# Shaping a nanobody against a JAB domain protein

The target is a JAB domain-containing protein from Gammaproteobacteria, possibly one domain of a longer chain. The site is a largely hydrophobic stretch of beta strands, bordered by loops and a little helix.

Target sequence: QDKEREYFGAMFLTTQNQLIKFEIIHAGSLNSVDVHPRQIAKLALANNANAVILVHNHPSYSDEPSRADIAITARIKQALELISINTLDHLIVAGREVVSLAEQG

Starting nanobody: EVQLVESGGGVVQPGGSLRLSCAASGFTFSVHAMSWVRQAPGKGPEWVSRIIVDEYFIYYADSVKGRFTISRDNSKNTLYLQMNSLRPEDTALYYCARWNLLTKKIESSSQGTLVTVSS

The predicted pose of the binder on its target:
Amino acid sequence: QDKEREYFGAMFLTTQNQLIKFEIIHAGSLNSVDVHPRQIAKLALANNANAVILVHNHPSYSDEPSRADIAITARIKQALELISINTLDHLIVAGREVVSLAEQG
Amino acid sequence: EVQLVESGGGVVQPGGSLRLSCAASGFTFSVHAMSWVRQAPGKGPEWVSRIIVDEYFIYYADSVKGRFTISRDNSKNTLYLQMNSLRPEDTALYYCARWNLLTKKIESSSQGTLVTVSS
Repeated sequence: QDKEREYFGAMFLTTQNQLIKFEIIHAGSLNSVDVHPRQIAKLALANNANAVILVHNHPSYSDEPSRADIAITARIKQALELISINTLDHLIVAGREVVSLAEQG
Repeated sequence: EVQLVESGGGVVQPGGSLRLSCAASGFTFSVHAMSWVRQAPGKGPEWVSRIIVDEYFIYYADSVKGRFTISRDNSKNTLYLQMNSLRPEDTALYYCARWNLLTKKIESSSQGTLVTVSS
């Protein structure tokens, strides 16, 4: 029951897109203002990441991206671009299915 | 060399429990997503459960929700599947797999351990 809680995390990647580390950023109900780009930037720099992929789950929701998902992605992408860190994708995990915002356009 | 070696299968009566283990070596276990998959006789593979990061991103097939629990111990490089309230339809070859969140594909899998649920 509580294993269907919302979590938001980030994959930190090398310049060759190899996974360095997966970090949980936020636990609980999610909206665009609950995920602060400062936290992701701090972790990305601590891991010497060149790129990030954002990941969060929709345990009880559709596998379609929400407006909040799109807004969070844009905010983080803008902030990380200022420090030369690429945001490659935002993956939404809905049980078995994993949806890529980058692949959906 | 990536290796996944499972154990804990066997024969159990309906309503019983089993705990499967999957020992991992040859890669950094803690940064990889892991899945359990099963294949019943004469059927295709069926995804059972996936764990991406500890207890935060854990998912189950509808057929096993409430009965099975996936977990991992990164200090022991071991993945677990606790199976409770077993039913005859849970009879299958169970294997663990390293799953890549970026490519959305299984990268390696174990050979499997047989679970038989019968009187």

Residues are numbered sequentially along each chain, not by an antibody scheme. All structures and outcomes here are computed, and none has been checked by experiment. Each variant is made from and compared with the baseline, the best design so far.

## L102N

What does L102N do to predicted affinity?

Prediction: Reduces it. Leu102, in the binder's CDR3 loop, rests against target Ile53. With asparagine, the binder has no reliable placement, suggesting that a polar amide suits this hydrophobic neighbor poorly.

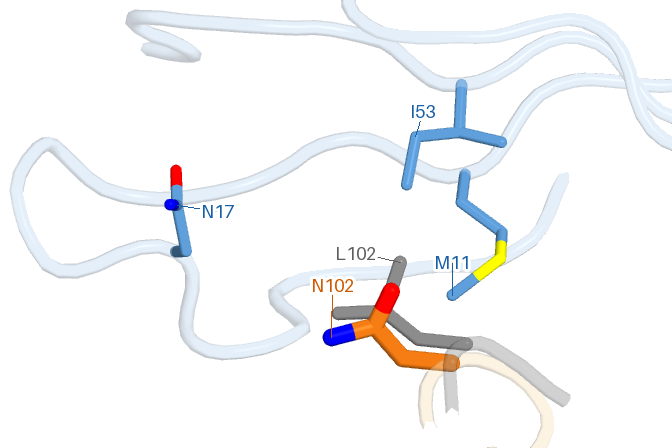
L102N overlaid on the earlier pose, with the old side chain gray, the new one orange, and target Met11, Asn17 and Ile53 blue. Here and below, any dashes link polar atoms that lie close in one sampled model; some don't hold up in repeat predictions, and the text doesn't count them.

## V53E

Is V53E a weaker or stronger predicted partner for the target?

Prediction: Weaker, it appears. Val53, in the binder's CDR2, leans on target Phe22. The glutamate variant finds no convincing pose, perhaps because burying a charge against that ring is costly.

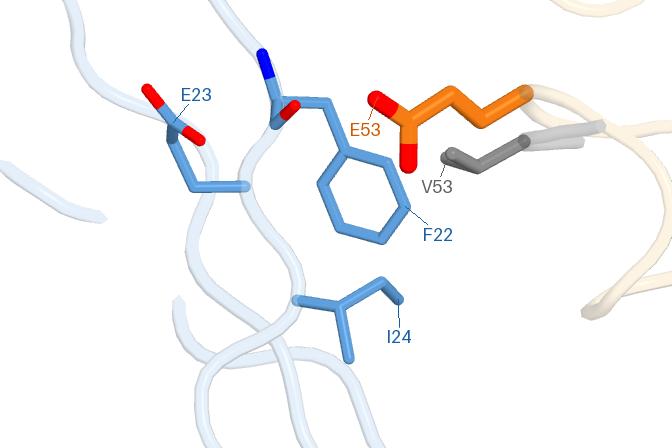
V53E beside target Phe22, Glu23 and Ile24.

## D54Y and E107D

Up, down or flat: how do D54Y and E107D together affect modelled binding?

Prediction: Up, by a lot. In CDR2, Asp54 has no steady contact, whereas Tyr54 lies against target Leu19 and Phe22. CDR3 position 107 has no lasting contact either way.

The pose shifts too. Binder Arg50 gains a hydrogen bond to the backbone of target Gly95, while binder Tyr56 and Tyr59 reach target Phe22 and Arg96, respectively. Binder Ile52, Phe57 and Tyr59 lose their respective contacts with target Phe22, Ile24 and Val93. Removing a charge near hydrophobic residues may help, but neither change can be credited alone. Both enter the baseline.

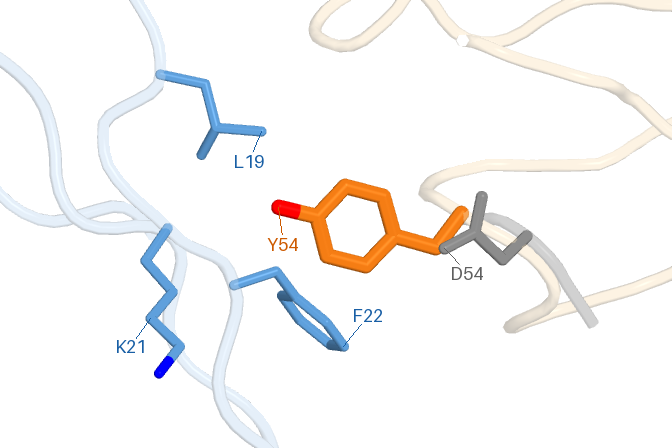
D54Y near target Leu19, Lys21 and Phe22, with the old binder overlaid on the new pose.

## K104E

What does K104E do to computed affinity?

Prediction: Reduces it sharply. In the baseline, CDR3's Lys104 forms a salt bridge with target Asp89 and touches target Ser100. Glutamate leaves the pose uncertain, plausibly through repulsion from the target's Asp89 and Glu103.

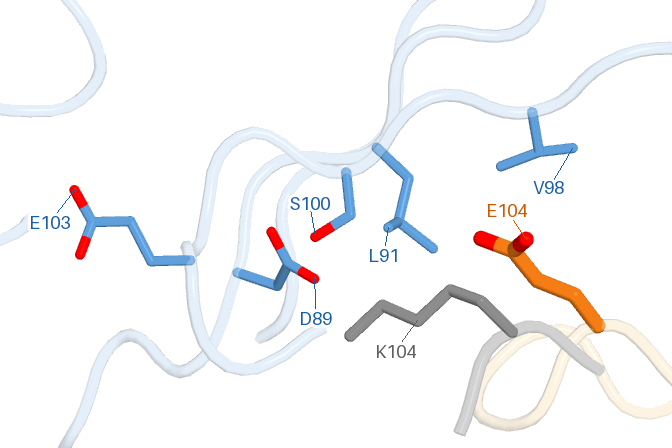
K104E among target Asp89, Ser100 and Glu103.

## Y59F

Is Y59F expected to make a weaker or stronger partner?

Prediction: Much weaker. Binder Tyr59, on the strand leaving CDR2, lies against target Gly95 and Arg96. Phenylalanine meets target Val93 and Gly95 instead. Binder Arg50 loses its bond to target Gly95, and binder Tyr54 and Phe57 lose packing. The hydroxyl may help position the ring and its neighbors.

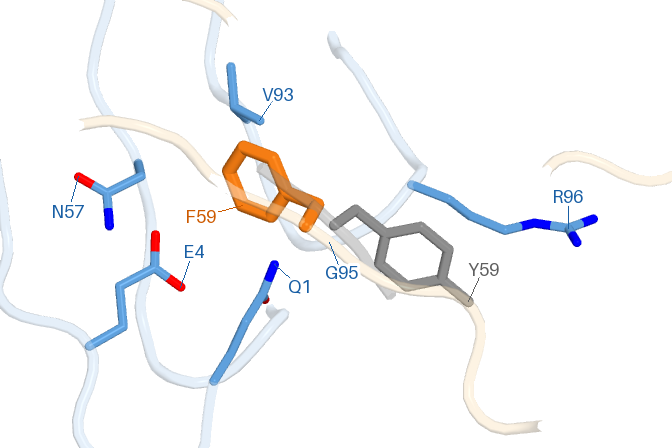
Y59F beside target Val93, Gly95 and Arg96.

## E55D

Does E55D send predicted binding up, down or neither?

Prediction: Neither. Glutamate and aspartate alike make no steady target contact at this CDR2 position, and the charge is preserved. The baseline keeps Glu55.

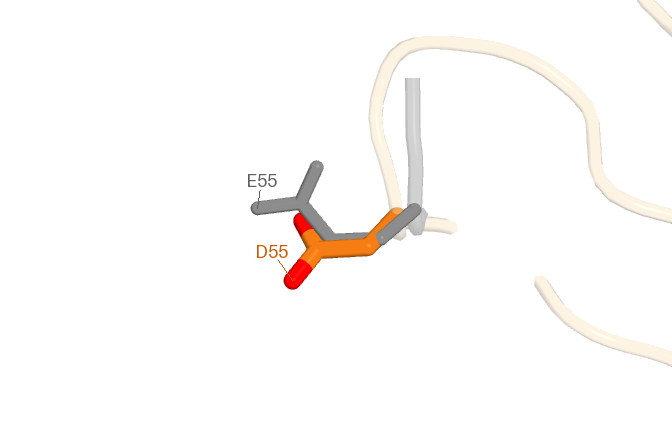
E55D, with no target residue close enough to draw.

## R50L

What happens to modelled affinity with R50L?

Prediction: It falls steeply. Binder Arg50, at the base of CDR2, hydrogen bonds to the backbone of target Gly95 and Arg96. Leucine's side chain cannot do this, which may be why no dependable pose emerges.

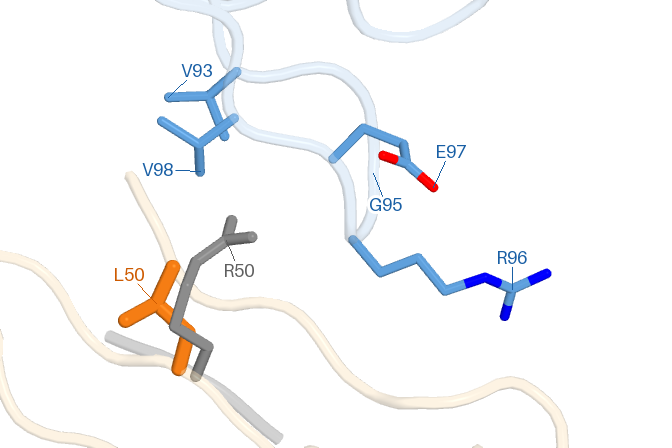
R50L near target Gly95, Arg96 and Val98.

## R50Q

Is R50Q a weaker or stronger predicted partner?

Prediction: Weaker, it appears. Glutamine keeps the backbone hydrogen bond to target Arg96 but loses the one to target Gly95. Arginine's longer reach and broad donor group seem better suited to spanning this loop.

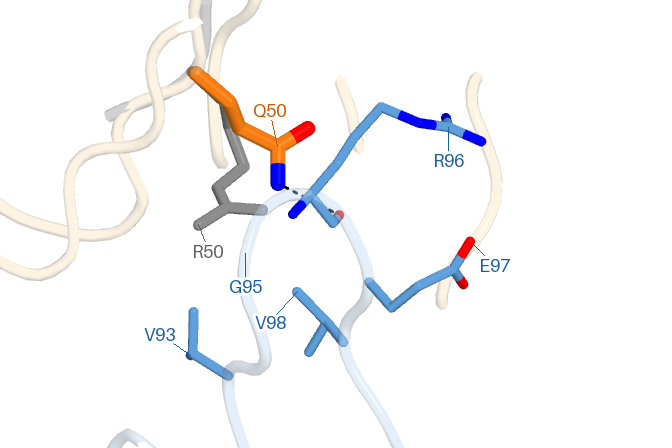
R50Q facing target Gly95, Arg96 and Glu97.

## Y54N and F57I

Up, down or flat: where do Y54N and F57I take computed binding?

Prediction: Down. Binder Asn54 only grazes target Phe22, where tyrosine covers both it and Leu19. In the same loop, Phe57 nestles among target Tyr7, Phe22, Val55, His56, Asn57 and Val93, while isoleucine reaches just the valines. Binder Lys104 also loses its salt bridge. Lost aromatic packing is a likely cause, though this variant cannot separate the changes.

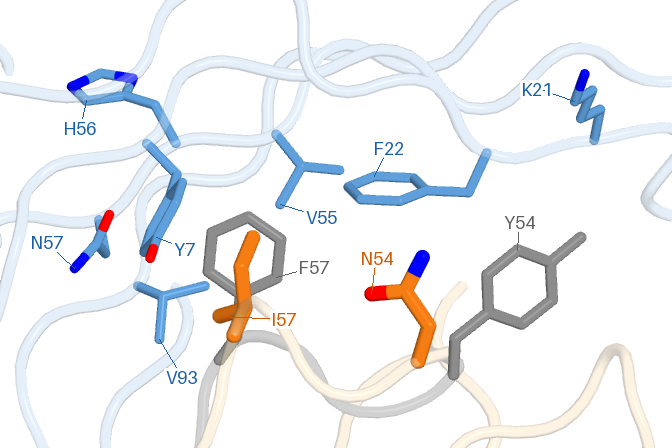
Y54N and F57I with target Tyr7, Phe22, Val55 and Val93.

## Y54I

What does Y54I do to expected affinity?

Prediction: Reduces it. Isoleucine gives up tyrosine's contacts with target Leu19 and Phe22 and finds no steady replacement. Being hydrophobic is apparently not enough here.

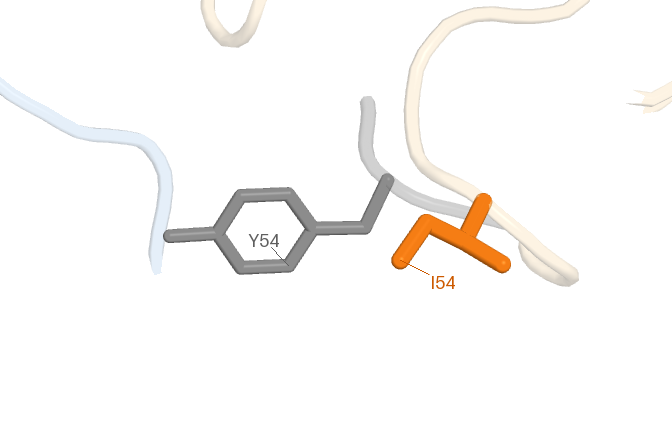
Y54I, with the old binder overlaid on the new pose and no target residue close enough to draw.

## F57I

Is F57I alone a weaker or stronger modelled partner?

Prediction: Much weaker. Of phenylalanine's contacts, isoleucine retains only target Tyr7 and Asn57. Binder Tyr56 leaves target Phe22, and binder Lys104 trades its salt bridge for contact with target Val98. A broad, flat ring probably fills this spot better. The contacts do not clearly explain why the setback is smaller alongside Y54N.

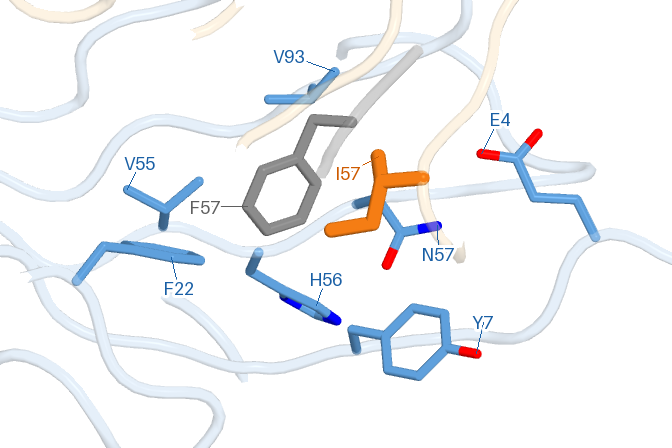
F57I among target Tyr7, Phe22, Val55 and Asn57.

## S30I

Up, down or flat: how does S30I affect predicted binding?

Prediction: Down. Ser30, in the binder's CDR1, just brushes target Leu19, and isoleucine makes no persistent contact. Binder Lys104 also slips off target Ser100. These small differences offer no firm explanation.

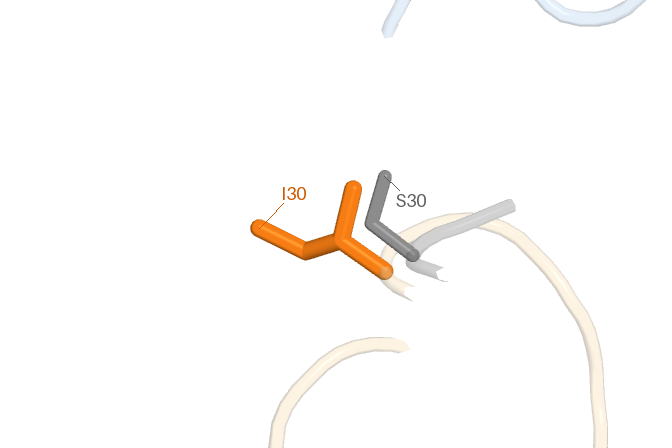
S30I, with the old binder laid over the new pose and no target residue within drawing range.

## L102T

What does L102T do to computed affinity?

Prediction: Lowers it. In this baseline, binder Leu102 touches target Asn17, while threonine meets target Ile53 instead. Binder Tyr54 and Tyr56 lose target Phe22, and binder Phe57 loses target Val93. A shorter, more polar residue in CDR3 may disturb how CDR2 sits.

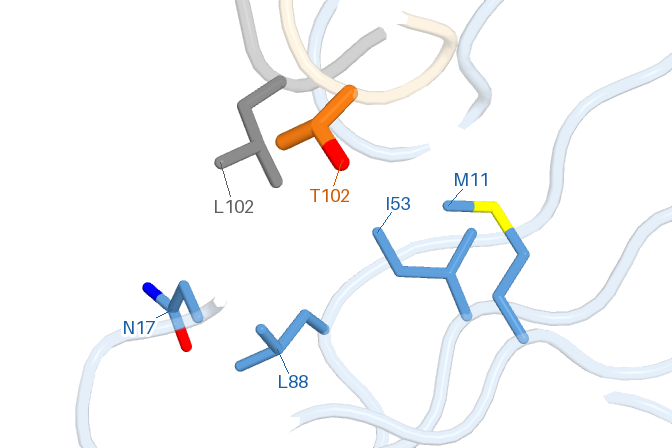
L102T near target Met11, Asn17, Ile53 and Leu88.

## Y56D

Is Y56D expected to be a weaker or stronger partner?

Prediction: Far weaker. CDR2's Tyr56 fits against target Tyr7, Phe22 and Ile24. With aspartate, the complex has no trustworthy arrangement. A small charged group is probably a poor match for this oily, aromatic patch.

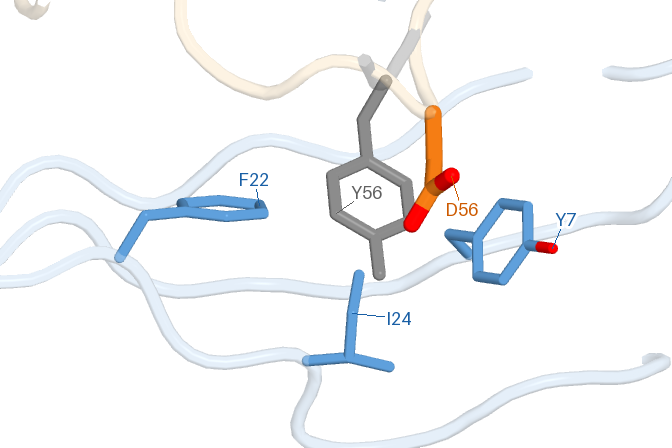
Y56D overlaid on the earlier pose, beside target Tyr7, Phe22 and Ile24.

## I106L

Up, down or flat: where does I106L take modelled binding?

Prediction: Up. Neither residue at this CDR3 position holds a target contact, but binder Ser30 now settles against target Leu19, and binder Val53 against target Met11. The benefit looks indirect, perhaps arising from loop shape. Leu106 joins the baseline.

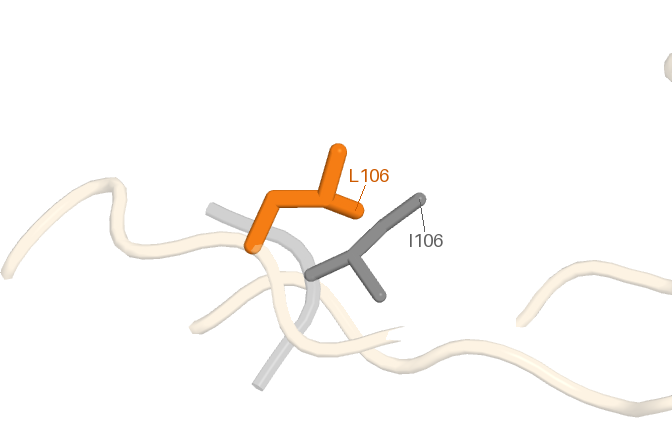
I106L, with no target residue near enough to show.

## Y54V

What does Y54V do to predicted affinity?

Prediction: Raises it. Binder Tyr54 now both lies against target Leu19 and Phe22 and hydrogen bonds to the latter's backbone. Valine keeps none of this, yet binder Ser30 gains a hydrogen bond to the backbone of target Leu19. A compact residue might let CDR1 seat better, but the contacts do not settle why the similar isoleucine fares worse on the earlier baseline. Val54 is carried forward.

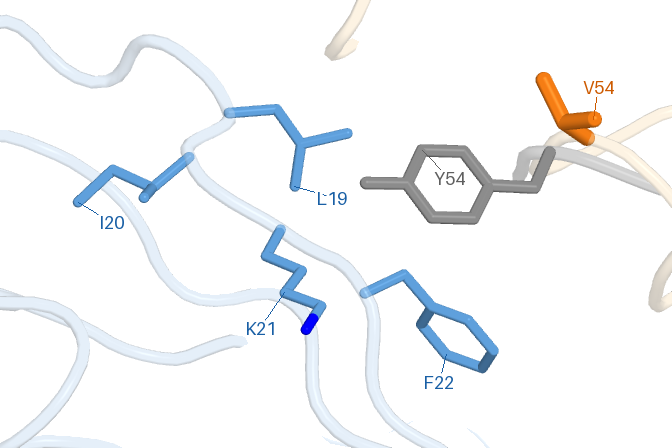
Y54V beside target Leu19, Ile20, Lys21 and Phe22.

## R50Q on the updated baseline

With Val54 and Leu106 present, is R50Q a weaker or stronger predicted partner?

Prediction: Much weaker. Glutamine again bonds to the backbone of target Arg96, but lacks arginine's bond to target Gly95 and its contact with target Val98. Binder Ile52 also replaces Phe57 against target Val93. Arginine's reach seems to matter in both settings.

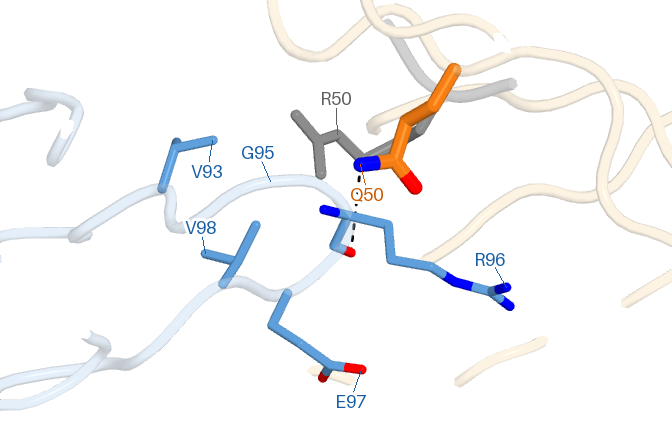
R50Q with target Val93, Gly95, Arg96 and Val98.

## Y56W

Up, down or flat: how does Y56W affect computed binding?

Prediction: Down, by a lot. Tryptophan touches target Tyr7, Phe22 and Ile24 just as tyrosine does, so the contacts leave this unexplained. Its extra bulk or missing hydroxyl could be responsible. Tyr56 stays.

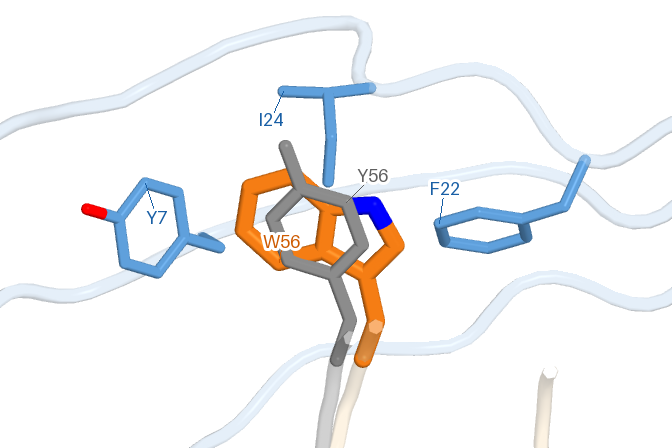
Y56W against target Tyr7, Phe22 and Ile24.

## The resulting design

The best design carries D54V, I106L and E107D relative to the start. It ranks far above the starting nanobody, and its interface is confidently predicted.

Final sequence: EVQLVESGGGVVQPGGSLRLSCAASGFTFSVHAMSWVRQAPGKGPEWVSRIIVVEYFIYYADSVKGRFTISRDNSKNTLYLQMNSLRPEDTALYYCARWNLLTKKLDSSSQGTLVTVSS

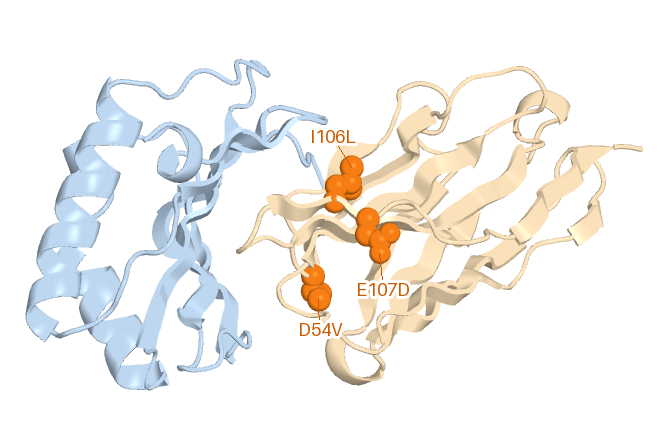
The whole final complex, with the target pale blue, the binder pale orange and side chains that differ from the start as orange spheres.

## What this target wants

The predictions favor a hydrophobic center held by polar contacts at its edges. Binder Tyr56 and Phe57 cover the region around target Tyr7 and Phe22, supported by nonpolar binder Val53. In CDR3, Leu102 meets target Asn17 and Ile53, while the untested Trp99 and Leu101 add further packing.

At the edges, they favor arginine at binder position 50 to bond with the backbone of target Gly95 and Arg96, tyrosine at binder position 59 against that same loop, and lysine at binder position 104 opposite target Asp89. Small, polar binder Ser30 suits the backbone of target Leu19. Binder Val54 and Leu106 appear to help indirectly.

The predictions argue against acids at binder positions 53, 56 and 104, short polar residues at 102, and losing the ring at 57. Even Y59F and Y56W fare much worse, so one aromatic residue should not be assumed to stand in for another.